Our target is a DUF2845 domain-containing protein from Pseudomonas, with this sequence: MPHFSFKRGLYLALVMTTVSVALDAQAASTLRCGSQLVSTGDRTFEVQQKCGEPVSQQVVSSREVVNYYRQSEEVIVEEWVYGPSHGMYQYLRFVGGRLTEINSKRGN

Our starting binder is a nanobody of 120 residues: QVQLQESGGGLVQPGGSLRLSCAASGFTFSEYRMYWVRQAPEKGLEWVSTIGRRGGTAYYKDSVKGRFTVSRDNAKNTLYLQMNSLKPEDAAQYYCAALRPYGSGGDYYRGQGTQVTVSS

This is the structural model for those sequences.
């Protein structure tokens, strides 16, 4: 059944779409929530305490990491979204409960 | 010692319902975000739901929205998952989890799990 040549076209379209979205993001190492500041490295407890509940939270993937004892462990990757604030949304990425990325994006 | 004990799993037909419980001890339950995760044989760990500390805000994987409801009773140190309209793809070992406040990435407290089986 040789009918899947068009899947290459769909792949290329999906790749182009994801690249475009990624180019609009602005990376940061800190985020201000009112009078408080969160930083990469902070845990979910700290971020929730300082910034409150996000408007959106989901687990977007999992990955395998090597701990101090050289053992592999599977961790979840979560995305929290805050905003809008002055037209901006803040996308926070947590790997195993540790904040690793803060990306700002304009809302539509 | 932190302990999480899941219960309430079982065998149901497609379209059926189950209510899972998770009894927690050994930590201040009301200060932790709680997670439901599941694992089917030969598959990775899959997130199902998260509930905030006070129980007023809940988050769901898209495929379970409208069918599953997470809740918590902080006075009883218990987390719940009401599962309605169960489908064969929901069959898995279900775990409640809390993120450890210490450790290099990814450590969760979780229990032994409770099995959910959906068969026609």
């Amino acid at each position: 059944m040789p009918h899947f040549s068009f899947k290459r076209g769909l792949y290329l379209a999906l790749v182009m779409t994801t690249v475009s979205v990624a180019l609009d993001a602005q990376a940061a190492s800190t985020l201000r929530c009112g009078s408080q500041l969160v930083s990469t490295g902070d845990r979910t407890f700290e971020v929730q305490q300082k910034c409150g509940e996000p408007v959106s939270q989901q687990v977007v993937s999992s990955r395998e990491v090597v701990n101090y004892y050289r053992q592999s462990e599977e961790v979840i990757v979560e995305e929290w979204v805050y905003g809008p604030s002055h037209g901006m949304y803040q996308y926070l990425r947590f790997v195993g409960g540790r904040l690793t990325e803060i990306n700002s994006k304009r809302g539509n | 010692q932190v302990q999480l004990q899941e219960s309430g799993g079982g065998l149901v037909q497609p379209g059926g319902s189950l209510r899972l419980s998770c009894a927690a001890s050994g930590f201040t339950f009301s200060e932790y975000r709680m997670y439901w995760v599941r694992q089917a044989p030969e598959k990775g760990l899959e997130w199902v739901s998260t509930i905030g500390r006070r129980g007023g805000t809940a988050y769901y994987k898209d495929s379970v929205k409208g069918r599953f409801t997470v809740s918590r009773d902080n006075a009883k140190n218990t987390l719940y998952l009401q599962m309605n309209s169960l489908k064969p793809e929901d069959a898995a070992q279900y775990y409640c989890a809390a993120l450890r406040p210490y450790g290099s990435g990814g450590d969760y407290y979780r229990g032994q799990g409770t099995q959910v089986t959906v068969s026609s």

Residues are numbered sequentially along each chain, not by an antibody scheme. Every structure and binding effect here is computed, and would need an experiment to confirm it.

The site on the target combines a helix carrying T44, F45 and Q48, a strand from V55 to V59, and further strand residues including I76 and W80. Loops contribute R43, E53, P54 and G97. Notice the glutamates: E53, E73, E74 and E78. The nanobody meets this surface with its three binding loops, CDR1, CDR2 and CDR3, and part of its framework. Each trial makes a replacement in the best design so far, which we call the parent.

In trial 1, R33->I leaves the binder's predicted hold on the target looser than the parent's. R33, in CDR1, forms a salt bridge with target E53, hydrogen bonds to Q48, and lies against Q48 and W80. The variant cannot be placed reliably on the target, but isoleucine is short and nonpolar, so it presumably gives up both polar interactions.

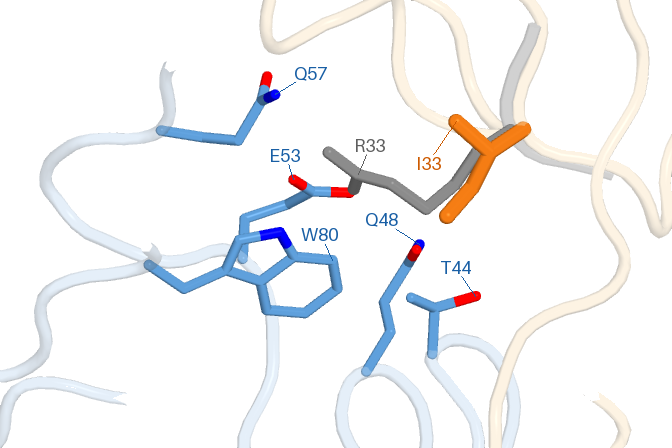
R33->I laid onto the parent's pose, with the old side chain gray, the new one orange, and target T44, Q48, E53, Q57 and W80 blue. Each close-up shows one of several predicted models, with close polar atoms joined by dashes; the text follows the consensus of the predictions, so the two can differ.

Trial 2, L99->S: predicted binding deteriorates. This CDR3 leucine rests against target T44 and G97. We have no dependable pose for the serine variant, though a small polar side chain would probably leave that space poorly filled.

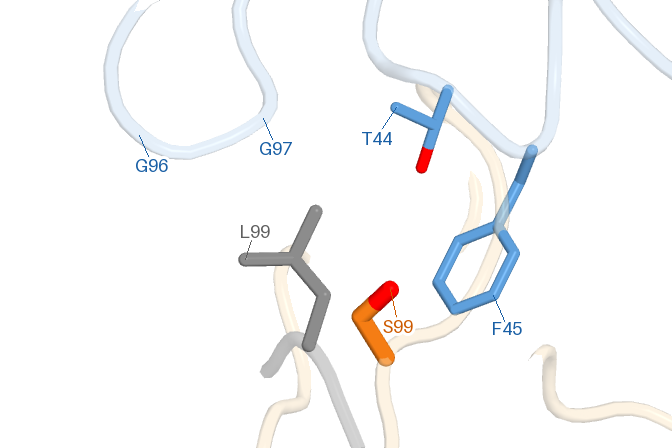
L99->S laid onto the parent's pose, near target T44, F45, G96 and G97.

When trial 3 introduces R33->T, modelled binding is weakened, and the binder's position becomes uncertain. Threonine can hydrogen bond, but it has neither arginine's reach toward target Q48 and W80 nor a charge to pair with E53. A hydroxyl alone seems insufficient.

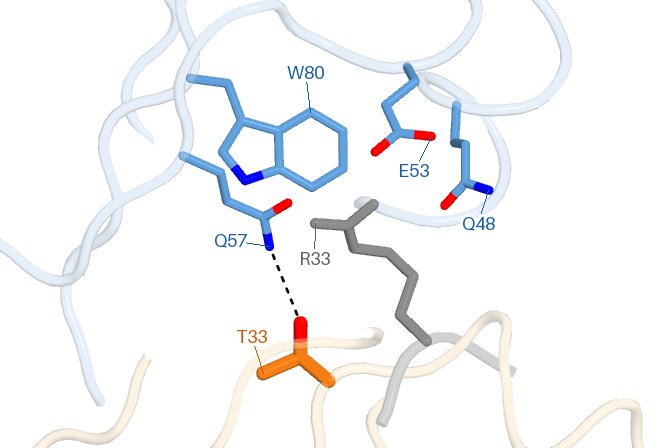
R33->T, with target Q48, E53, Q57 and W80.

In trial 4, the Y102->E variant is predicted to be about as good a binder as the parent. Y102, in CDR3, only grazes target R43, so there may be little to lose. You might expect glutamate to pair with that arginine, but no trustworthy pose emerges to show it. The parent stays.

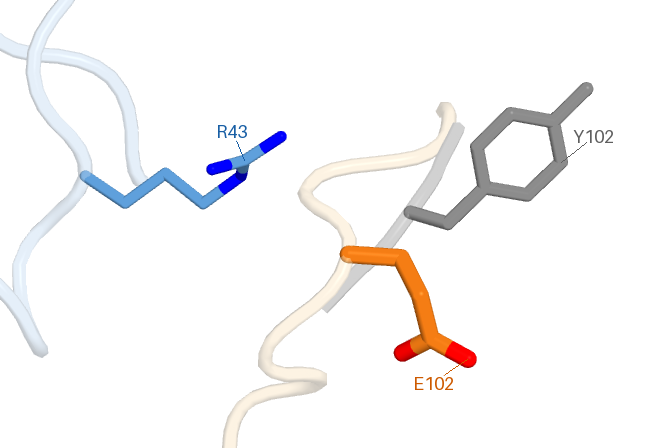
Y102->E, with target R43.

The Y35->H variant of trial 5 is computed to be a weaker binder than the parent. Y35, in CDR1, leans on target I76 and E78 and hydrogen bonds to E78. Histidine's contacts are unresolved, but its shorter side chain may be unable to cover the isoleucine and also reach the carboxylate.

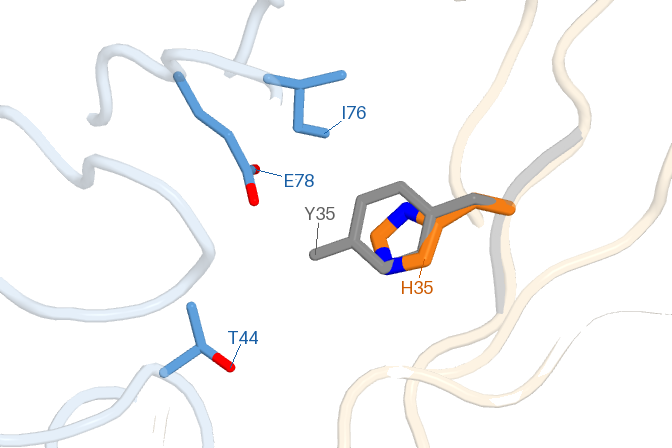
Y35->H laid onto the parent's pose, near target T44, I76 and E78.

The predicted consequence of Y108->F, in trial 6, is strengthened binding. The CDR3 tyrosine touches target I76, while phenylalanine lies against both I76 and E74. Elsewhere, the backbone of binder L45 gains a hydrogen bond to target S62. Only a hydroxyl has been removed, which may let the ring settle more closely without burying a polar group. F108 is carried forward.

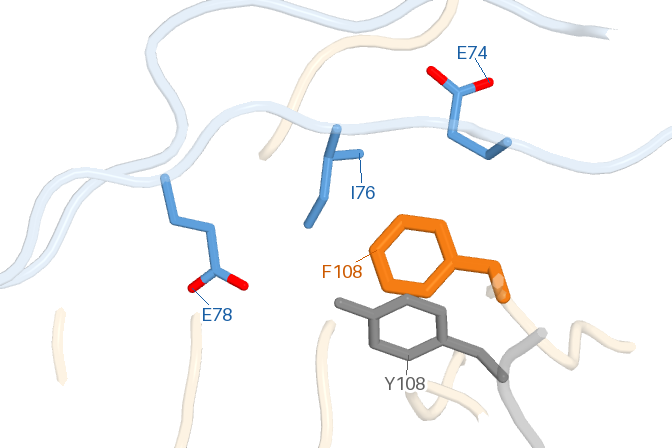
Y108->F, with target E74, I76 and E78.

In trial 7, Y59->R leaves the modelled hold far looser than the new parent's. Y59, in CDR2, hydrogen bonds to target E53 and the backbone of P54, and nestles against P54, S56 and Q57. Arginine near a glutamate sounds attractive, yet no clear pose results. Charge apparently cannot stand in for a rigid ring with a well-placed hydroxyl.

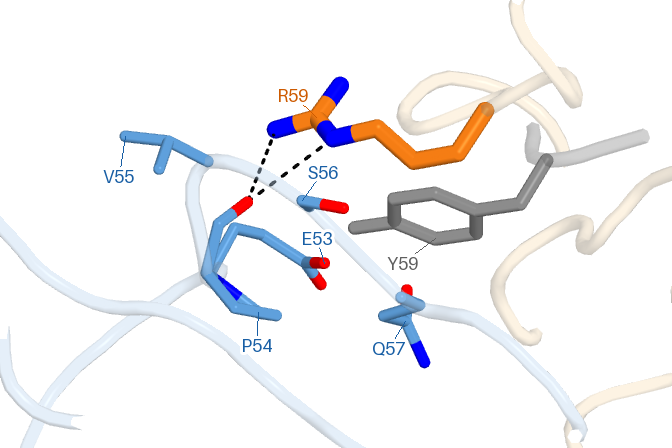
Y59->R, with target E53, P54, V55, S56 and Q57.

Trial 8, Y59->I: predicted binding deteriorates sharply, and the binder finds no convincing position. Isoleucine keeps some hydrophobic bulk, but it is branched where tyrosine is flat, and its side chain cannot hydrogen bond to target E53 or P54. Both differences probably count.

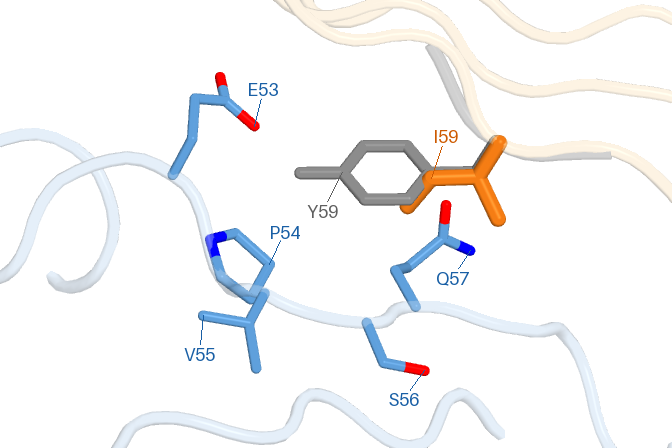
Y59->I laid onto the parent's pose, beside target E53 through Q57.

When trial 9 introduces R33->Q, computed binding is greatly weakened. Glutamine could in principle hydrogen bond to target Q48, although the pose is too uncertain to tell. Like isoleucine and threonine, it is neutral and shorter than arginine, which points to the salt bridge with target E53 as a shared loss.

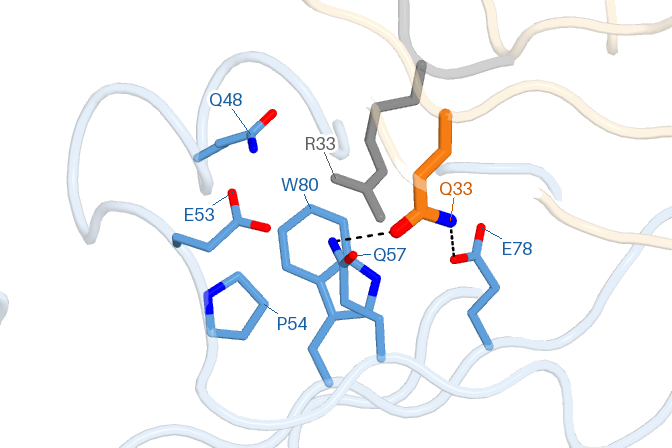
R33->Q, with target Q48, E53, P54, Q57, E78 and W80.

In trial 10, the L99->F variant is predicted to be a much worse binder than the parent. In this parent, the leucine sits against target I76. Phenylalanine is hydrophobic too, but yields no reliable complex, perhaps because its broad, rigid ring does not fit the space.

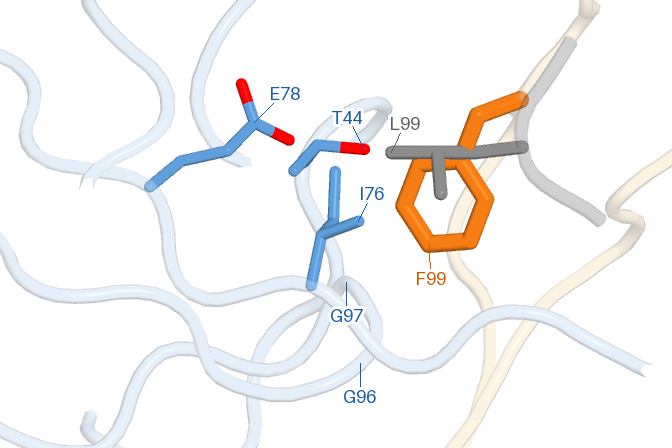
L99->F laid onto the parent's pose, near target T44, I76, E78, G96 and G97.

The Y59->H variant of trial 11 is expected to be a far weaker binder, and its placement is unsettled. Histidine offers both a ring and a hydrogen bond donor, but probably falls short of the spot where tyrosine's hydroxyl meets target E53 and the P54 backbone.

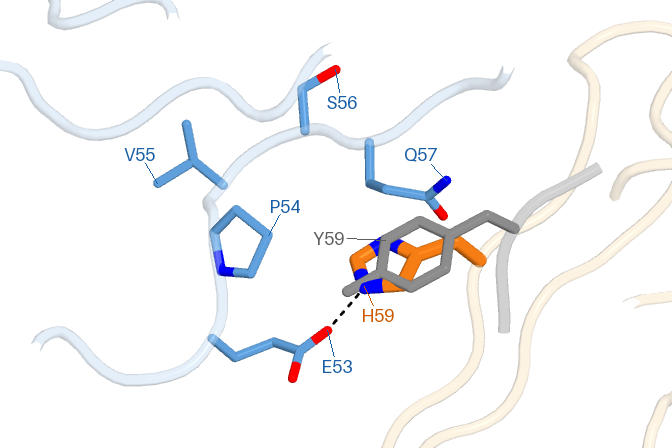
Y59->H, beside target E53 through Q57.

The modelled consequence of L99->H, in trial 12, is severely weakened binding. Where leucine touches target I76, we now have a polar ring whose contacts cannot be assigned. Taken with serine and phenylalanine, this suggests that the position needs leucine's size and shape as well as its nonpolar character.

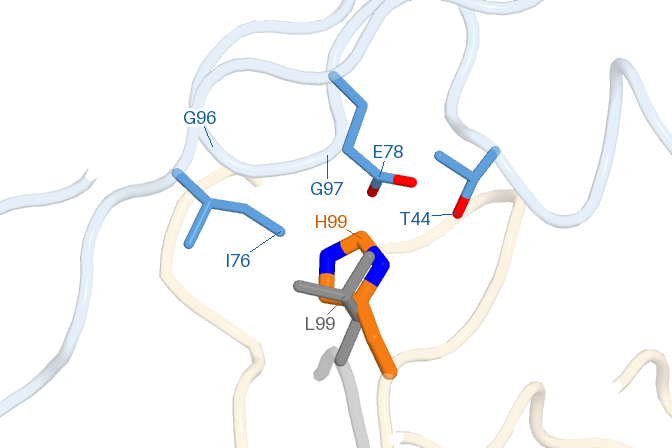
L99->H laid onto the parent's pose, near target T44, I76, E78, G96 and G97.

In trial 13, F108->E leaves the predicted hold much looser. The ring that covers target E74 and I76 is gone, and no well-defined pose remains. A likely explanation is lost packing combined with repulsion, since the new negative charge would sit near target E73 and E74.

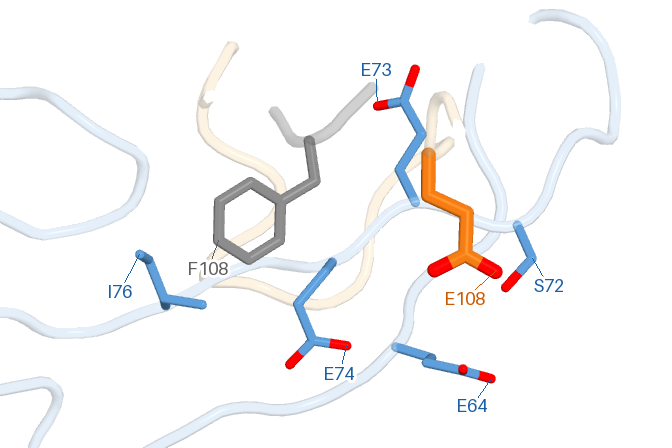
F108->E laid onto the parent's pose, near target E64, S72, E73, E74 and I76.

Trial 14, R54->N: predicted binding improves over the parent. Neither arginine nor asparagine makes a lasting contact with the target from this CDR2 position, so the contacts do not explain the gain. N54 joins F108 in the parent.

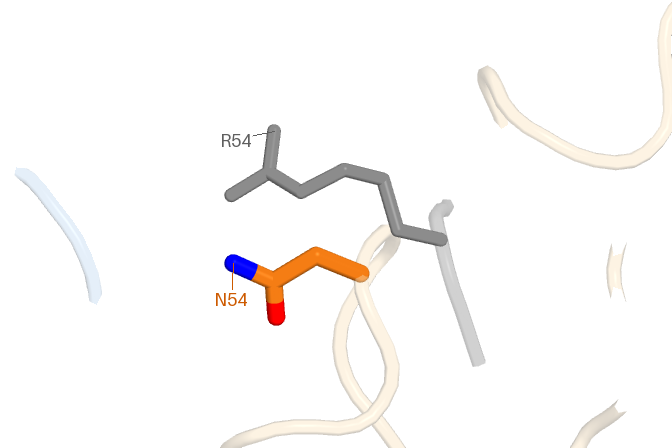
R54->N, with no target residue close enough to be drawn.

When trial 15 introduces R33->Q into this updated parent, modelled binding is again greatly weakened, with no secure placement. The parent's arginine still pairs with target E53 and contacts Q48 and W80, and N54 apparently does not make it dispensable.

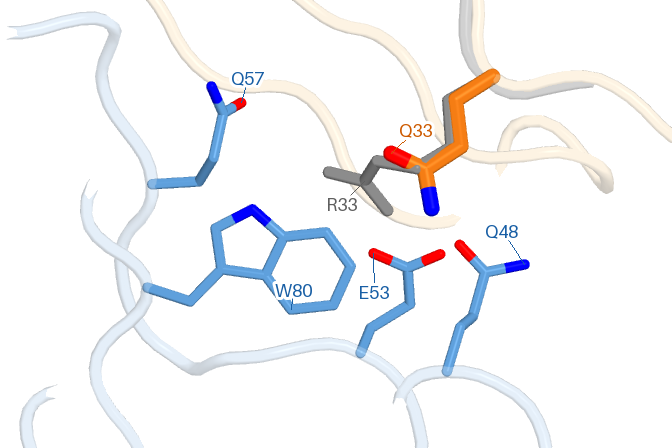
R33->Q laid onto the parent's pose, near target Q48, E53, Q57 and W80.

In trial 16, the R53->S variant is predicted to be a far better binder than the parent. This CDR2 arginine presses on target Q48, whereas serine just brushes Q48 and E53. Binder R33 also loses its hydrogen bond and packing with Q48. The gains appear in CDR3: the R100 backbone hydrogen bonds to target R43, P101 forms a backbone-to-backbone hydrogen bond with target F45, and Y102 settles against F45. Removing a bulky side chain may let the nanobody seat itself better along the helix. S53 is carried forward.

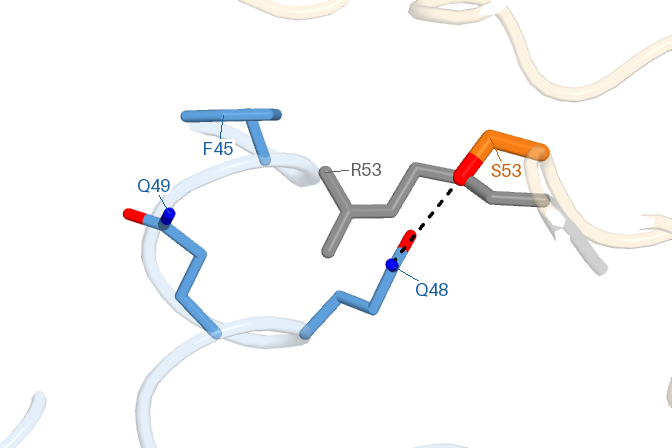
R53->S, with target F45, Q48 and Q49.

The F108->E variant of this parent, in trial 17, is computed to be a far weaker binder. Packing against target E74 and I76 gives way to a close approach between glutamate and target E73, and the binder shifts. Binder R33 trades its salt bridge with target E53 for one with E78, and binder Y35 loses its packing against V59 and E78. Binder L45 picks up contacts with target E73 and E74, but these apparently cannot compensate.

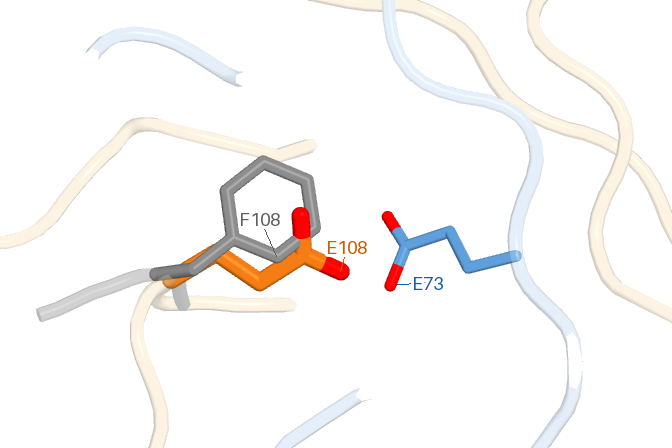
F108->E near target E73, with the parent laid onto the new pose.

The predicted consequence of P101->Y, in trial 18, is essentially preserved binding. In place of proline's backbone hydrogen bond with target F45, tyrosine lies against target R43 and G97 and hydrogen bonds to T44 and the G97 backbone. Elsewhere in CDR3, L99, G103 and D107 gain contacts with target I76, R98 and E73, respectively. But R100 and G103 lose their backbone bonds to R43, and Y102 leaves F45. Gains and losses seem to cancel, and the parent keeps its proline.

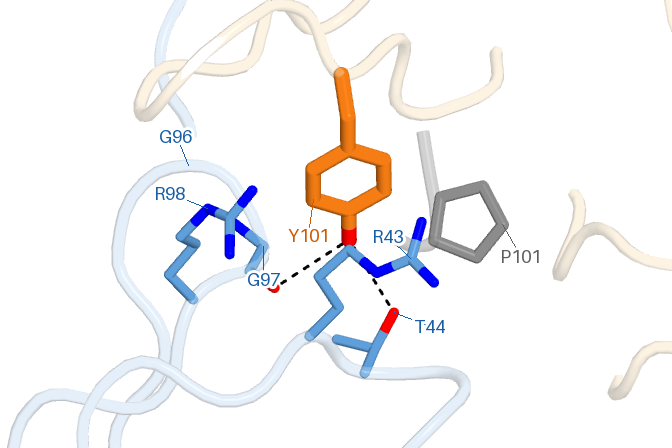
P101->Y near target R43, T44, G96, G97 and R98, with the parent laid onto the new pose.

In trial 19, Y59->L leaves the expected hold far looser, and the complex is poorly defined. Leucine has no hydroxyl for target E53 and the P54 backbone, and no flat face for P54, S56 and Q57. As with arginine, isoleucine and histidine, supplying part of tyrosine's chemistry does not appear to be enough.

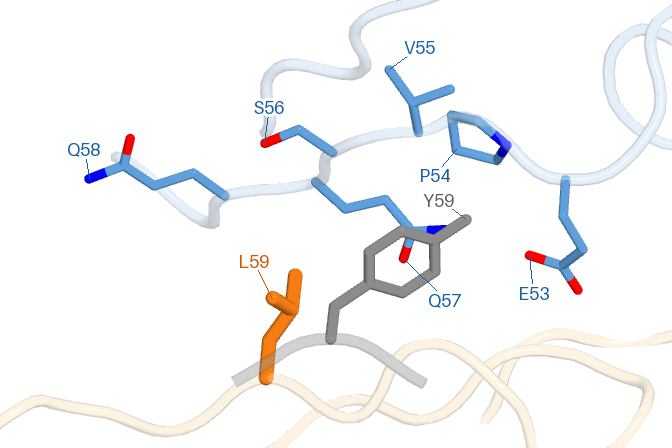
Y59->L, beside target E53 through Q58.

The best design overall is therefore R53->S + R54->N + Y108->F. It is predicted to bind far better than the start, and its interface is modelled with confidence. Here is its sequence: QVQLQESGGGLVQPGGSLRLSCAASGFTFSEYRMYWVRQAPEKGLEWVSTIGSNGGTAYYKDSVKGRFTVSRDNAKNTLYLQMNSLKPEDAAQYYCAALRPYGSGGDFYRGQGTQVTVSS

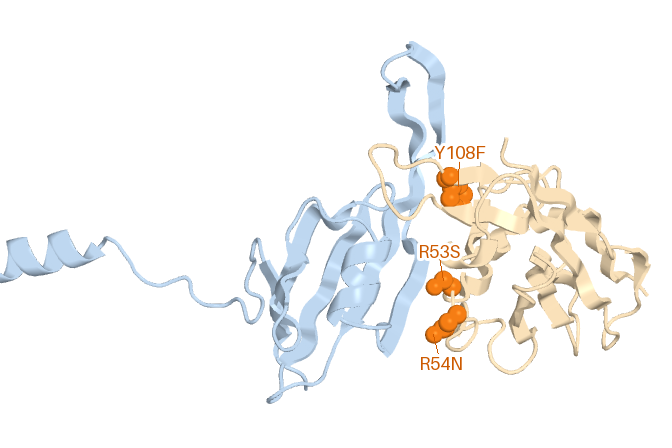
The whole final complex, with the target pale blue, the binder pale orange, and the side chains of R53->S + R54->N + Y108->F as orange spheres.

So what does this target want from a binder? The predictions favor meeting its glutamates with side chains of suitable reach: arginine at binder position 33 and tyrosine at 59 for target E53, and tyrosine at 35 for E78. Each also supplies packing, and every replacement tried at these positions lowers predicted binding. Binder W47, T50 and T57 contact the target between E53 and V59, but remain untested.

In CDR3, the predictions favor a medium-sized aliphatic side chain, leucine, at 99, and a nonpolar ring, phenylalanine, at 108. The loop also uses its backbone to engage target R43, F45 and R98, and positions 101 and 102 each tolerate the one replacement tried. In CDR2, the smaller, neutral serine at 53 and asparagine at 54 are favored over arginine, though they make little or no contact themselves.

The things to avoid, by these predictions, are a shorter, neutral residue at 33, the loss of tyrosine at 35 or 59, a small polar or ring-shaped side chain at 99, and a negative charge at 108. And despite all those glutamates, positive charge is not favored everywhere: among the positions tested, arginine earns its place only where it has a partner to pair with.